The target is a YtkA-like domain-containing protein from Bacillaceae.

Target sequence: MEVISTNTKSKDQDISMTLHHSVKNQDIYVECIVTPNFKFKENSKAKKEGEGQVIVYVDNKKWGSFAKGAFILKGVPKGEHILTVKLLHNDETEYGVEQTIQVEI

Starting minibinder sequence: QEEEEEDEEELIEFLKNRFKFLLKKAKKSSSKQAKKIVKKYLKQKIKVLENLGEENEIVKQLISEVEKELKKLQ

Folding the sequences together gives this model.
Amino acid sequence: MEVISTNTKSKDQDISMTLHHSVKNQDIYVECIVTPNFKFKENSKAKKEGEGQVIVYVDNKKWGSFAKGAFILKGVPKGEHILTVKLLHNDETEYGVEQTIQVEI
Amino acid sequence: QEEEEEDEEELIEFLKNRFKFLLKKAKKSSSKQAKKIVKKYLKQKIKVLENLGEENEIVKQLISEVEKELKKLQ
């Protein structure tokens, strides 16, 4: 009978993403660490929590998608840019996890 | 494509530097909480390296180094 309405932490949404980057010439090296127990996986029809990929935007334009935790954005124009990385399920729906960083090339 | 091989080598070097930086930060804190966090990140770094290609000798070497540090944290 005791129904305690508590805001439970969404354990299936405790996924977090940490970005590290380095710029060399016109390339941006990115490490994307997703915890806990996340696995980058490509070409799966199934939406499975804890698996997925990232989509990367530069200045609000899609740059590419990566099913890896490390990748390079090659040939970014010189200047200041906003890099946005969003975490997706393999069916391209969003986890709701993203990071935005400013980079200068 | 030969540029992909050079890119892969540069990417691996970037990841190696990130690994060394993490270890340096972890050594400054010897708390059990810091140990737990570093173990979690090192496990994920192995998965990242495996996705780059376990057949690459440089990647294999780096995976081995990460595994070695994981064992030290047990």
């Amino acid at each position: 009978m005791e129904v305690i309405s508590t805001n439970t932490k969404s354990k299936d949404q405790d996924i977090s993403m940490t970005l590290h980057h380095s710029v060399k010439n016109q390339d941006i090296y990115v490490e994307c660490i997703v915890t806990p127990n996340f696995k980058f996986k490509e070409n799966s029809k199934a939406k499975k929590e804890g698996e997925g990929q990232v989509i990367v935007y530069v200045d609000n334009k899609k740059w590419g998608s990566f099913a890896k935790g490390a990748f390079i954005l090659k040939g970014v124009p010189k200047g200041e840019h906003i890099l946005t990385v969003k975490l997706l399920h393999n069916d391209e729906t969003e986890y709701g996890v993203e990071q935005t960083i400013q980079v200068e090339i | 494509q030969e540029e992909e091989e050079e890119d892969e080598e540069e990417l691996i070097e970037f990841l190696k530097n990130r690994f060394k930086f993490l270890l340096k930060k972890a050594k400054k804190s010897s708390s059990k909480q810091a140990k737990k966090i570093v173990k979690k990140y090192l496990k994920q770094k192995i998965k990242v390296l495996e996705n780059l290609g376990e057949e690459n000798e440089i990647v294999k070497q780096l995976i081995s180094e990460v595994e070695k540090e994981l064992k030290k944290l047990q």

All structures and binding outcomes described here are computed predictions, not measurements.

## Mutant 1: L15H

With L15H, in the binder's first helix, predicted binding is much weaker than for the starting design. Leu15 lies against the target's Glu31 and Ala70, whereas the histidine version cannot be placed reliably on the target. A polar ring is probably a poor substitute for an aliphatic side chain next to the alanine's methyl group. Leucine stays.

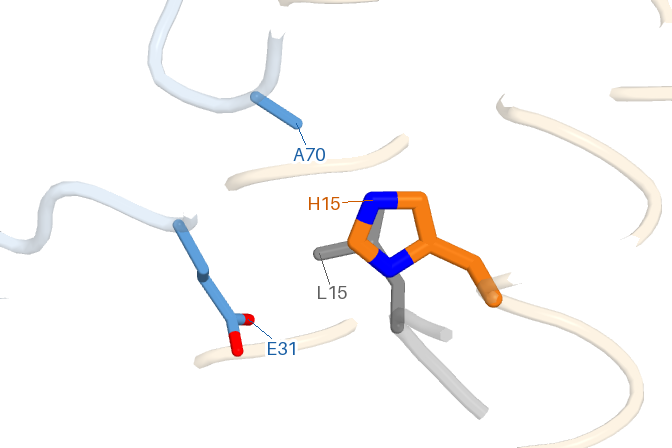
L15H, with the old side chain in gray, the new one in orange, and target residues Glu31 and Ala70 in blue. Here and below, any dashes link polar atoms that lie close in one sampled model; the description keeps to bonds found in a majority of the models.

## Mutant 2: V48I

V48I, in the second helix, comes out ahead in the prediction. The binder's Val48 touches the target's Gly69, and isoleucine keeps that contact while reaching the neighboring Ala70. Glycine and alanine offer little side chain to pack against, so an extra carbon on the binder plausibly closes a gap. This mutant becomes the best design so far.

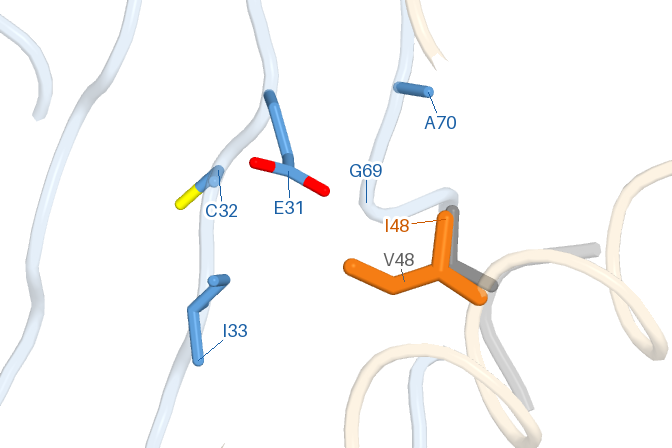
V48I beside target residues Glu31, Cys32, Ile33, Gly69 and Ala70.

## Mutant 3: F14P, L15P and K45Q

Together, F14P, L15P and K45Q are predicted to destabilize the complex severely. Beforehand, the binder's Phe14 covers target residues His21, Ser22, Tyr29, Val30 and Glu31, while its Leu15 and Lys45 also meet that glutamate. Afterward, no convincing bound arrangement remains. Proline lacks the amide hydrogen needed for helical hydrogen bonding, so consecutive prolines probably break the first helix, although the lysine's lost charge may matter too. None of the changes is kept.

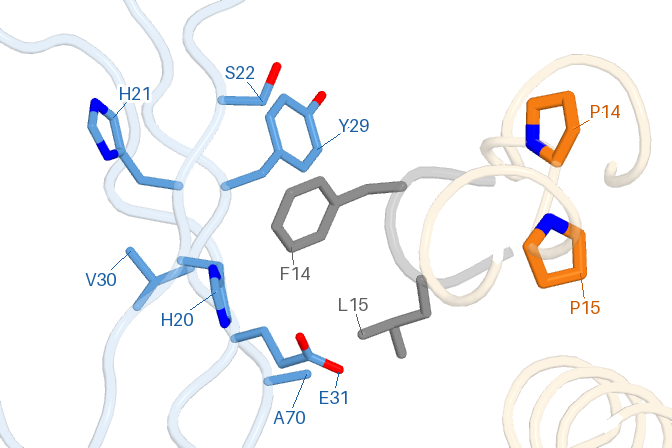
F14P and L15P overlaid on the earlier design's pose, near target residues His21, Tyr29, Glu31 and Ala70.

## Mutant 4: Q44K

Q44K falls far behind in the prediction and is dropped. The binder's Gln44 rests on the target's Ile33, and lysine keeps that contact and adds the target's Thr35. Elsewhere, the binder's Arg18 stops packing against the target's Glu31. That shift may contribute, but the local contacts do not explain so large a loss.

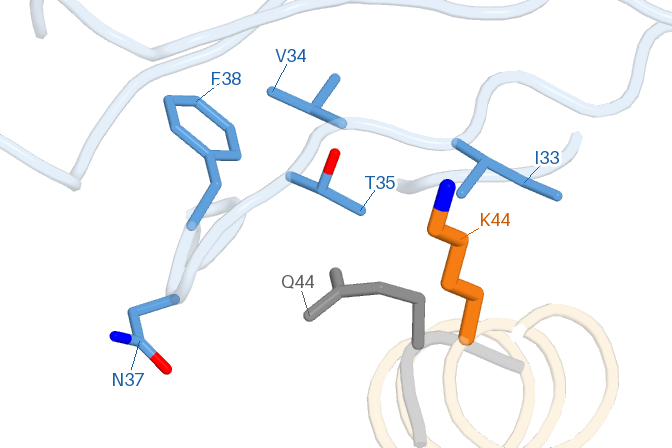
Q44K with target residues Ile33, Val34, Thr35, Asn37 and Phe38.

## Mutant 5: Y41I

With Y41I, predicted binding is stronger, and the change is carried forward. The binder's Tyr41 hydrogen-bonds to the target's Thr18 and leans on its Ile33, yet isoleucine makes no consistent target contact in this mutant. Meanwhile, the binder's Gln44 gains a hydrogen bond to the backbone of the target's Phe38. Removing the bulky ring may let the second helix settle more favorably against that loop.

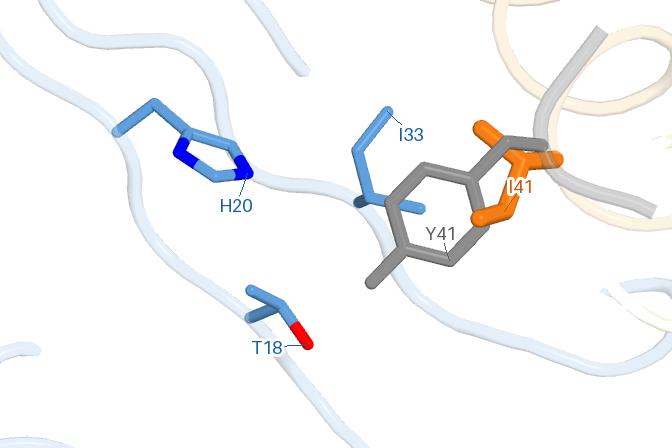
Y41I near target residues Thr18, His20 and Ile33.

## Mutant 6: L11F

L11F makes predicted binding much weaker. In the best design so far, Leu11 nestles among the target's Tyr29, Ala70, Phe71 and Ile72, but with phenylalanine the binder has no well-defined position. Both side chains are hydrophobic, so the likely trouble is shape, with a larger, rigid ring failing to fit where leucine does. Leucine is retained.

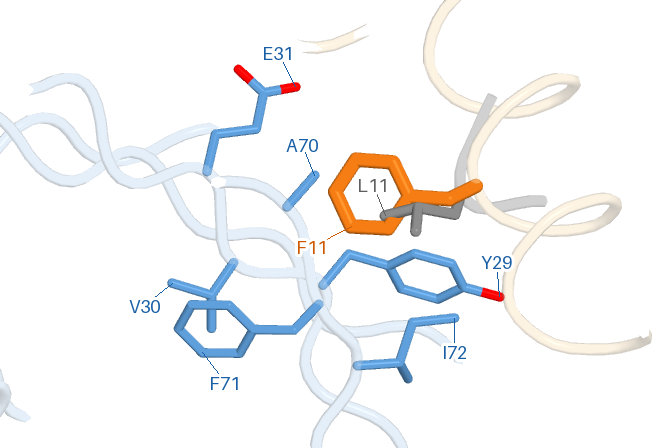
L11F among target residues Tyr29, Ala70, Phe71 and Ile72.

## Mutant 7: E10L

E10L leaves predicted binding about the same and is not adopted. The binder's Glu10 forms a salt bridge with the target's Lys24 and lies against its Tyr29, while leucine keeps only the tyrosine contact. Either the salt bridge is worth little, or hydrophobic packing on the ring makes up for it.

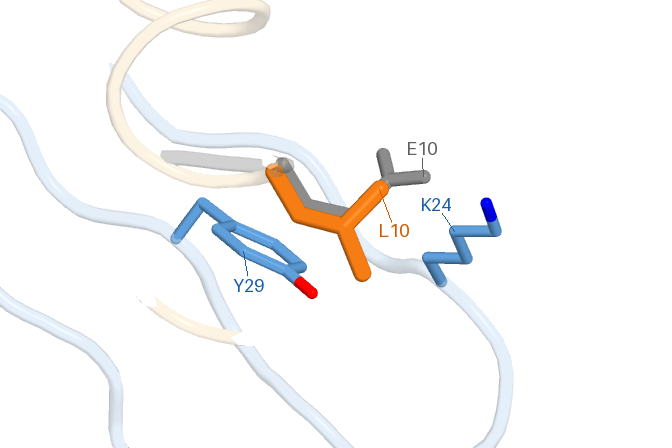
E10L beside target residues Lys24 and Tyr29.

## Mutant 8: F14M

F14M comes out behind in the prediction, so the binder keeps Phe14. Methionine still reaches the target's His21, Tyr29, Val30 and Glu31, but misses Ser22. The salt bridge from binder Arg18 to target Glu31 also disappears, while one forms from binder Glu3 to target Lys74. A flexible chain probably covers these strands less well than a flat ring.

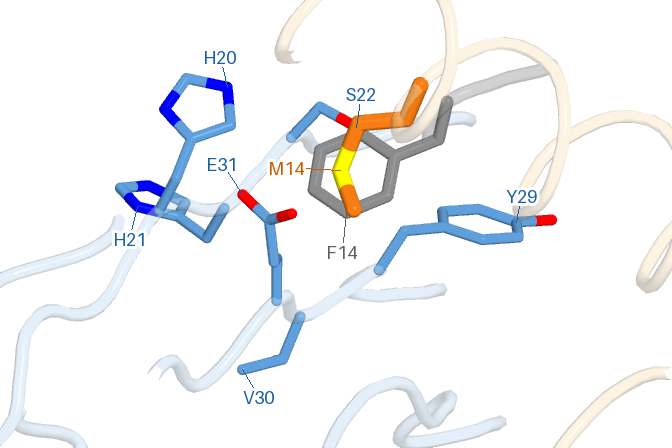
F14M against target residues His21, Ser22, Tyr29, Val30 and Glu31.

## Mutant 9: Q1N, E10D and L52I

The combination of Q1N, E10D and L52I is predicted to stabilize the complex, and all three enter the best design so far. The binder's Asp10 preserves the salt bridge to the target's Lys24 and adds a hydrogen bond to its Tyr29. Binder position 1 has no persistent target contact before or after, and Ile52 gives up the leucine's glancing touch on the target's Ala70.

Elsewhere, the binder's Glu3, Lys40 and Lys47 pick up the target's Lys74, Thr35 and Phe38 backbone, respectively, while its Leu11 and Ile48 lose the target's Phe71 and Ala70. The shorter acid is a tempting explanation, but its effect cannot be separated from those of the other changes.

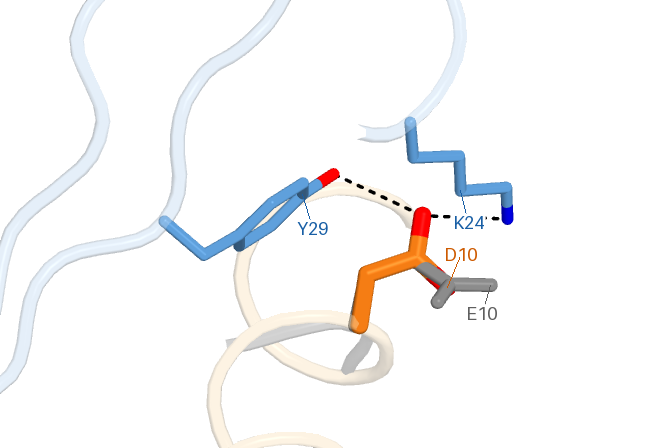
E10D with target residues Lys24 and Tyr29.

## Mutant 10: F14V, Q44M and K45H

With F14V, Q44M and K45H, predicted binding is far weaker, and the set is discarded. Of the target patch under the binder's Phe14, valine reaches only Tyr29. Binder Met44 keeps the target's Ile33 but loses Val34 and the hydrogen bond to the Phe38 backbone. Binder His45 offers the target's Glu31 a hydrogen bond in place of a salt bridge. Any of these losses could contribute.

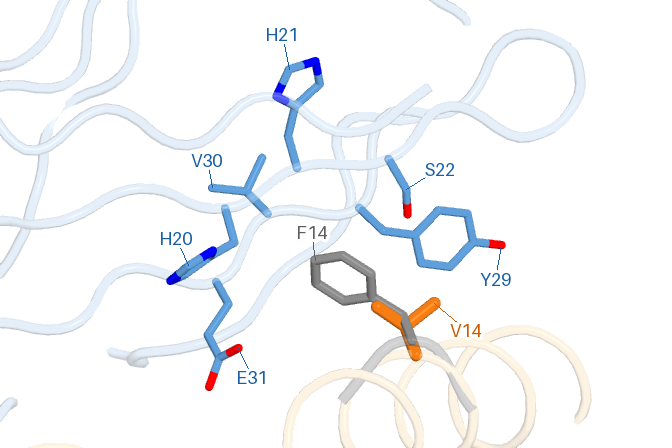
F14V facing target residues His21, Ser22, Tyr29, Val30 and Glu31.

## Mutant 11: F14W, K45M and N51E

The mutant carrying F14W, K45M and N51E lands far behind in the prediction and is set aside. The binder's Trp14 adds contact with the target's His20 and a hydrogen bond to its Ser22. Binder Glu51, replacing an asparagine that grazes the target's Lys68, reaches the target's Phe40 and Gly69 backbone. Binder Met45, however, cannot form the salt bridge to the target's Glu31. The lost charge pair is a reasonable suspect, though this mutant alone cannot establish that.

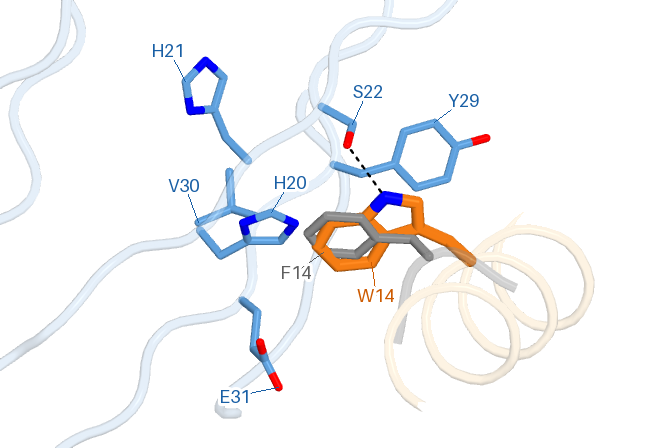
F14W with target residues His20, His21, Ser22, Tyr29 and Glu31.

## Mutant 12: K45L

K45L alone is predicted to destabilize the complex greatly. Leucine only brushes the target's Glu31, with which the lysine pairs, and the binder's Glu3 and Asp10 lose contacts with the target's Lys74 and Lys24, respectively. An acidic group beside a hydrophobic side chain has no compensation for its charge, which may explain the penalty. Lys45 stays, and its removal may also account for part of the losses in mutants 3, 10 and 11.

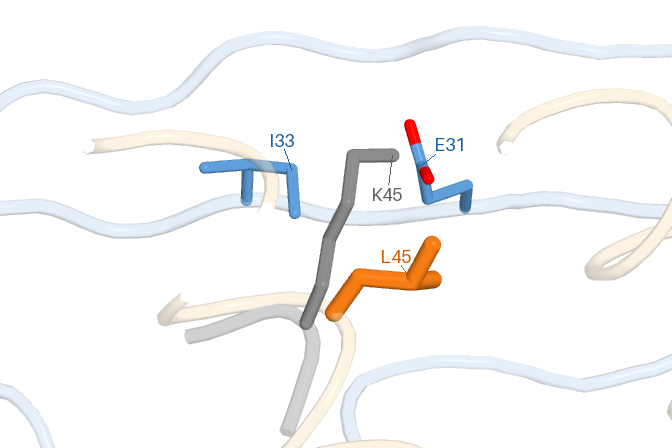
K45L next to target residues Glu31 and Ile33.

## Mutant 13: F14H

F14H gives much weaker predicted binding and is not kept. The binder's Phe14 spans the target strands bearing His21 and Tyr29, but with histidine no dependable complex emerges. A flat ring is apparently not enough, and the site seems to need phenylalanine's size and hydrophobicity as well.

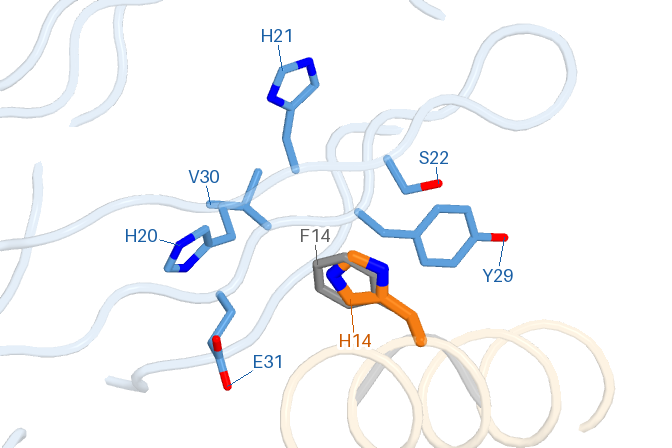
F14H superimposed on the earlier design's pose, with target residues His21, Ser22, Tyr29 and Glu31.

## Mutant 14: I48W

I48W puts the design far behind in the prediction. The binder's Ile48 sits against the target's Gly69, and with tryptophan the binder's placement becomes uncertain. Since the small step from valine to isoleucine is favorable, there seems to be room here for an extra carbon but not for an indole so close to the target backbone. Isoleucine remains.

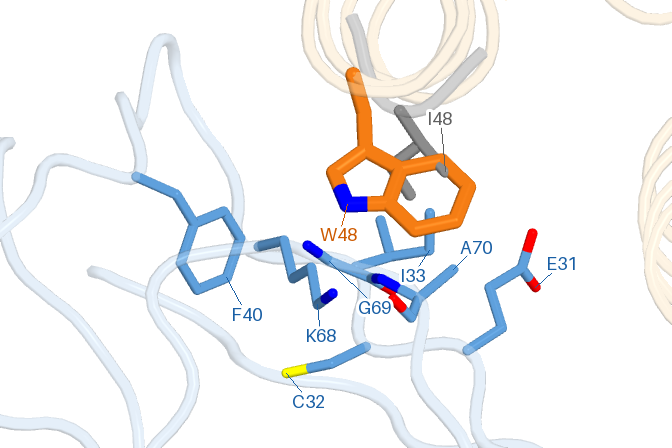
I48W overlaid on the earlier design's pose, near target residues Ile33, Phe40, Lys68, Gly69 and Ala70.

## Mutant 15: L11G

L11G sharply weakens predicted binding, so leucine stays. Glycine removes the side chain that contacts the target's Tyr29, Ala70 and Ile72, and the binder no longer docks in a trustworthy way. Glycine may also loosen the helix. Taken with L11F, this suggests a site suited to a medium-sized hydrophobic residue.

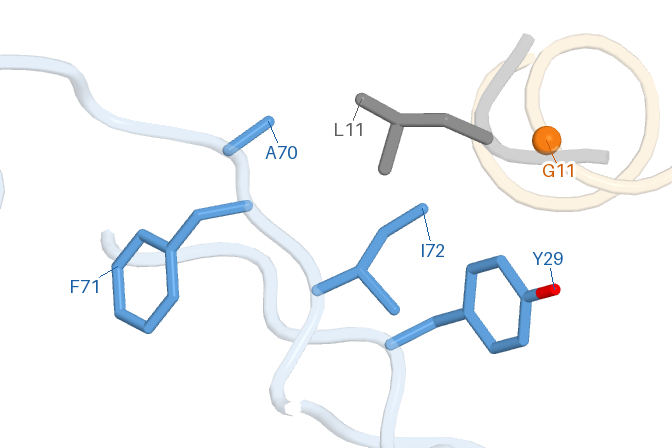
L11G laid over the earlier design's pose, with target residues Tyr29, Ala70, Phe71 and Ile72.

## Mutant 16: K40G

K40G comes out roughly level with the best design so far in the prediction, and is not taken up. The binder's Lys40 lies along the target's Thr35 and Pro36, whereas glycine scarcely reaches the threonine. That packing appears to contribute little, in contrast to the packing at binder position 11.

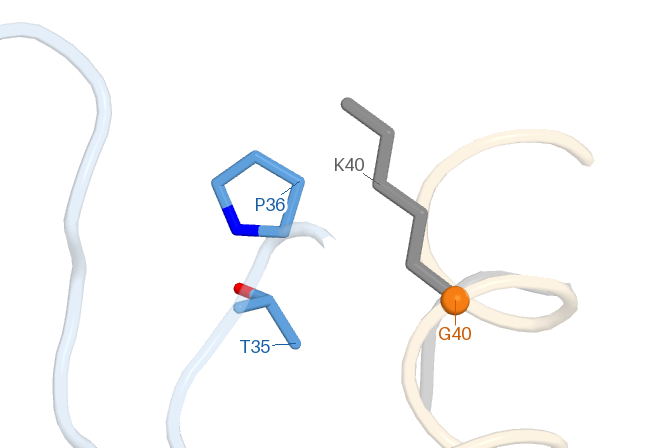
K40G beside target residues Thr35 and Pro36.

## Mutant 17: F14W

On its own, F14W is predicted to destabilize the complex, and phenylalanine is kept. Tryptophan retains the old contacts and again adds the target's His20 and a hydrogen bond to its Ser22. However, binder Glu3 loses its salt bridge to target Lys74, and binder Asp10 stops packing against target Lys24. The larger ring may nudge the first helix out of place. The penalty is milder than in mutant 11, suggesting that the accompanying changes add to the loss there.

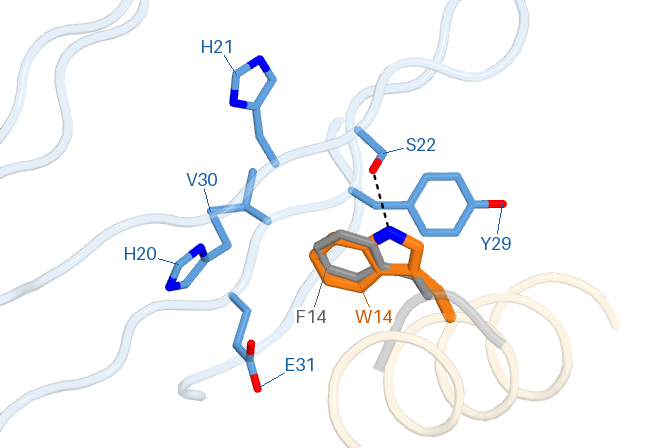
F14W against target residues His20, His21, Ser22, Tyr29, Val30 and Glu31.

## Mutant 18: D7M, D10I and K40H

When D7M, D10I and K40H are combined, predicted binding is much weaker, and none is retained. The binder's Asp7 and Asp10 normally pair with the target's Lys74 and Lys24, and its Lys40 touches the target's Thr35 and Pro36. The mutant has no clear binding mode. Because E10L and K40G are each tolerated, suspicion falls on losing Asp7 or both acids at once, although neither is tested separately.

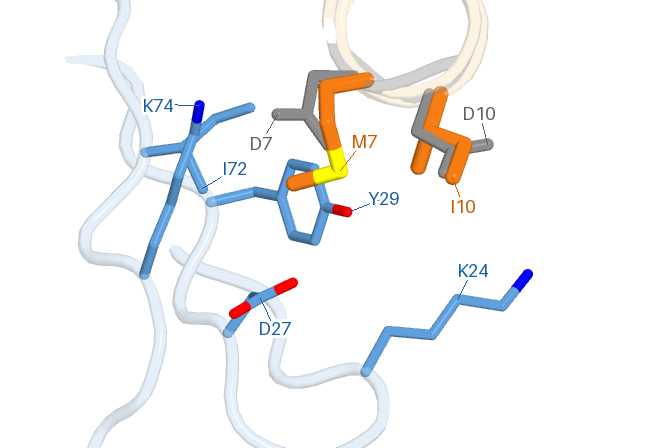
D7M and D10I with target residues Lys24, Asp27, Tyr29, Ile72 and Lys74.

## Mutant 19: E3Y, L11P and F14Q

E3Y, L11P and F14Q together come out far behind in the prediction and are dropped. They remove the binder's Glu3 salt bridge to the target's Lys74, put proline into the first helix, and replace the binder's Phe14 with a polar side chain. No reliable complex is found. This fits the sensitivity of binder positions 11 and 14, but says little about Glu3 itself.

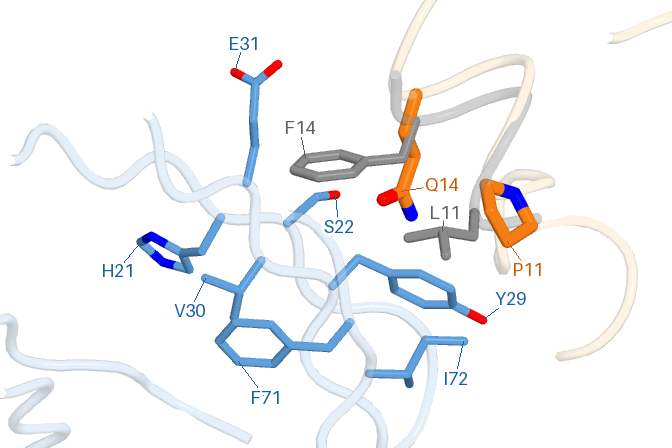
F14Q and L11P overlaid on the earlier design's pose, near target residues His21, Tyr29, Glu31 and Ile72.

## The best design

Mutant 9 is the best overall. It carries Q1N, E10D, Y41I, V48I and L52I, its interface is modelled with confidence, and its predicted binding is much stronger than that of the starting design.

Final sequence: NEEEEEDEEDLIEFLKNRFKFLLKKAKKSSSKQAKKIVKKILKQKIKILENIGEENEIVKQLISEVEKELKKLQ

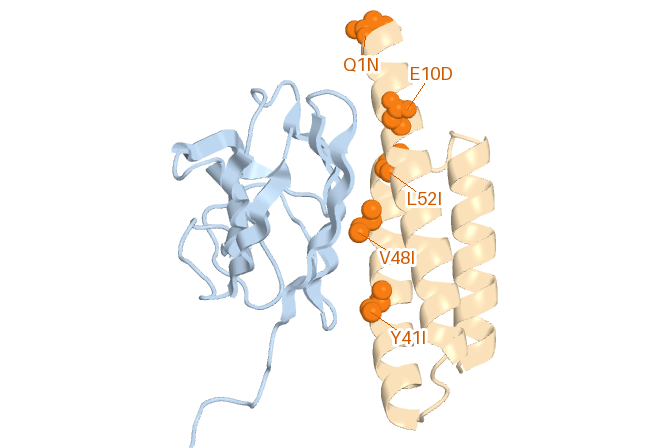
The whole final complex, with the target in pale blue, the binder in pale orange, and side chains that differ from the start as orange spheres.

## What this target wants from a binder

The predictions favor a first helix that lays Leu11, Phe14 and Leu15 across the target's strands, around its Tyr29, Glu31, Ala70 and Ile72. Fit appears to matter as much as hydrophobicity: leucine beats phenylalanine and glycine at binder position 11, and phenylalanine beats methionine, tryptophan and especially histidine at 14. On the second helix, isoleucine is preferred to tyrosine at 41, where it touches the target's Ile33 in the final complex, and to valine or tryptophan at 48. Glutamine at 44, which can hydrogen-bond to the target's Phe38 backbone, is much preferred to lysine.

Around this packing, the favored design supplies complementary charges. The binder's Lys45 and Arg18 pair with the target's Glu31, with direct evidence for the lysine's importance. Acids at binder positions 3, 7 and 10 meet the target's Lys74 and Lys24, though position 10 tolerates leucine, much as position 40 tolerates glycine.

The predictions argue against removing the charge at binder position 45, putting proline, glycine or polar residues in the first helix's hydrophobic face, and forcing larger rings into positions 11, 14 or 48, even where they add contacts.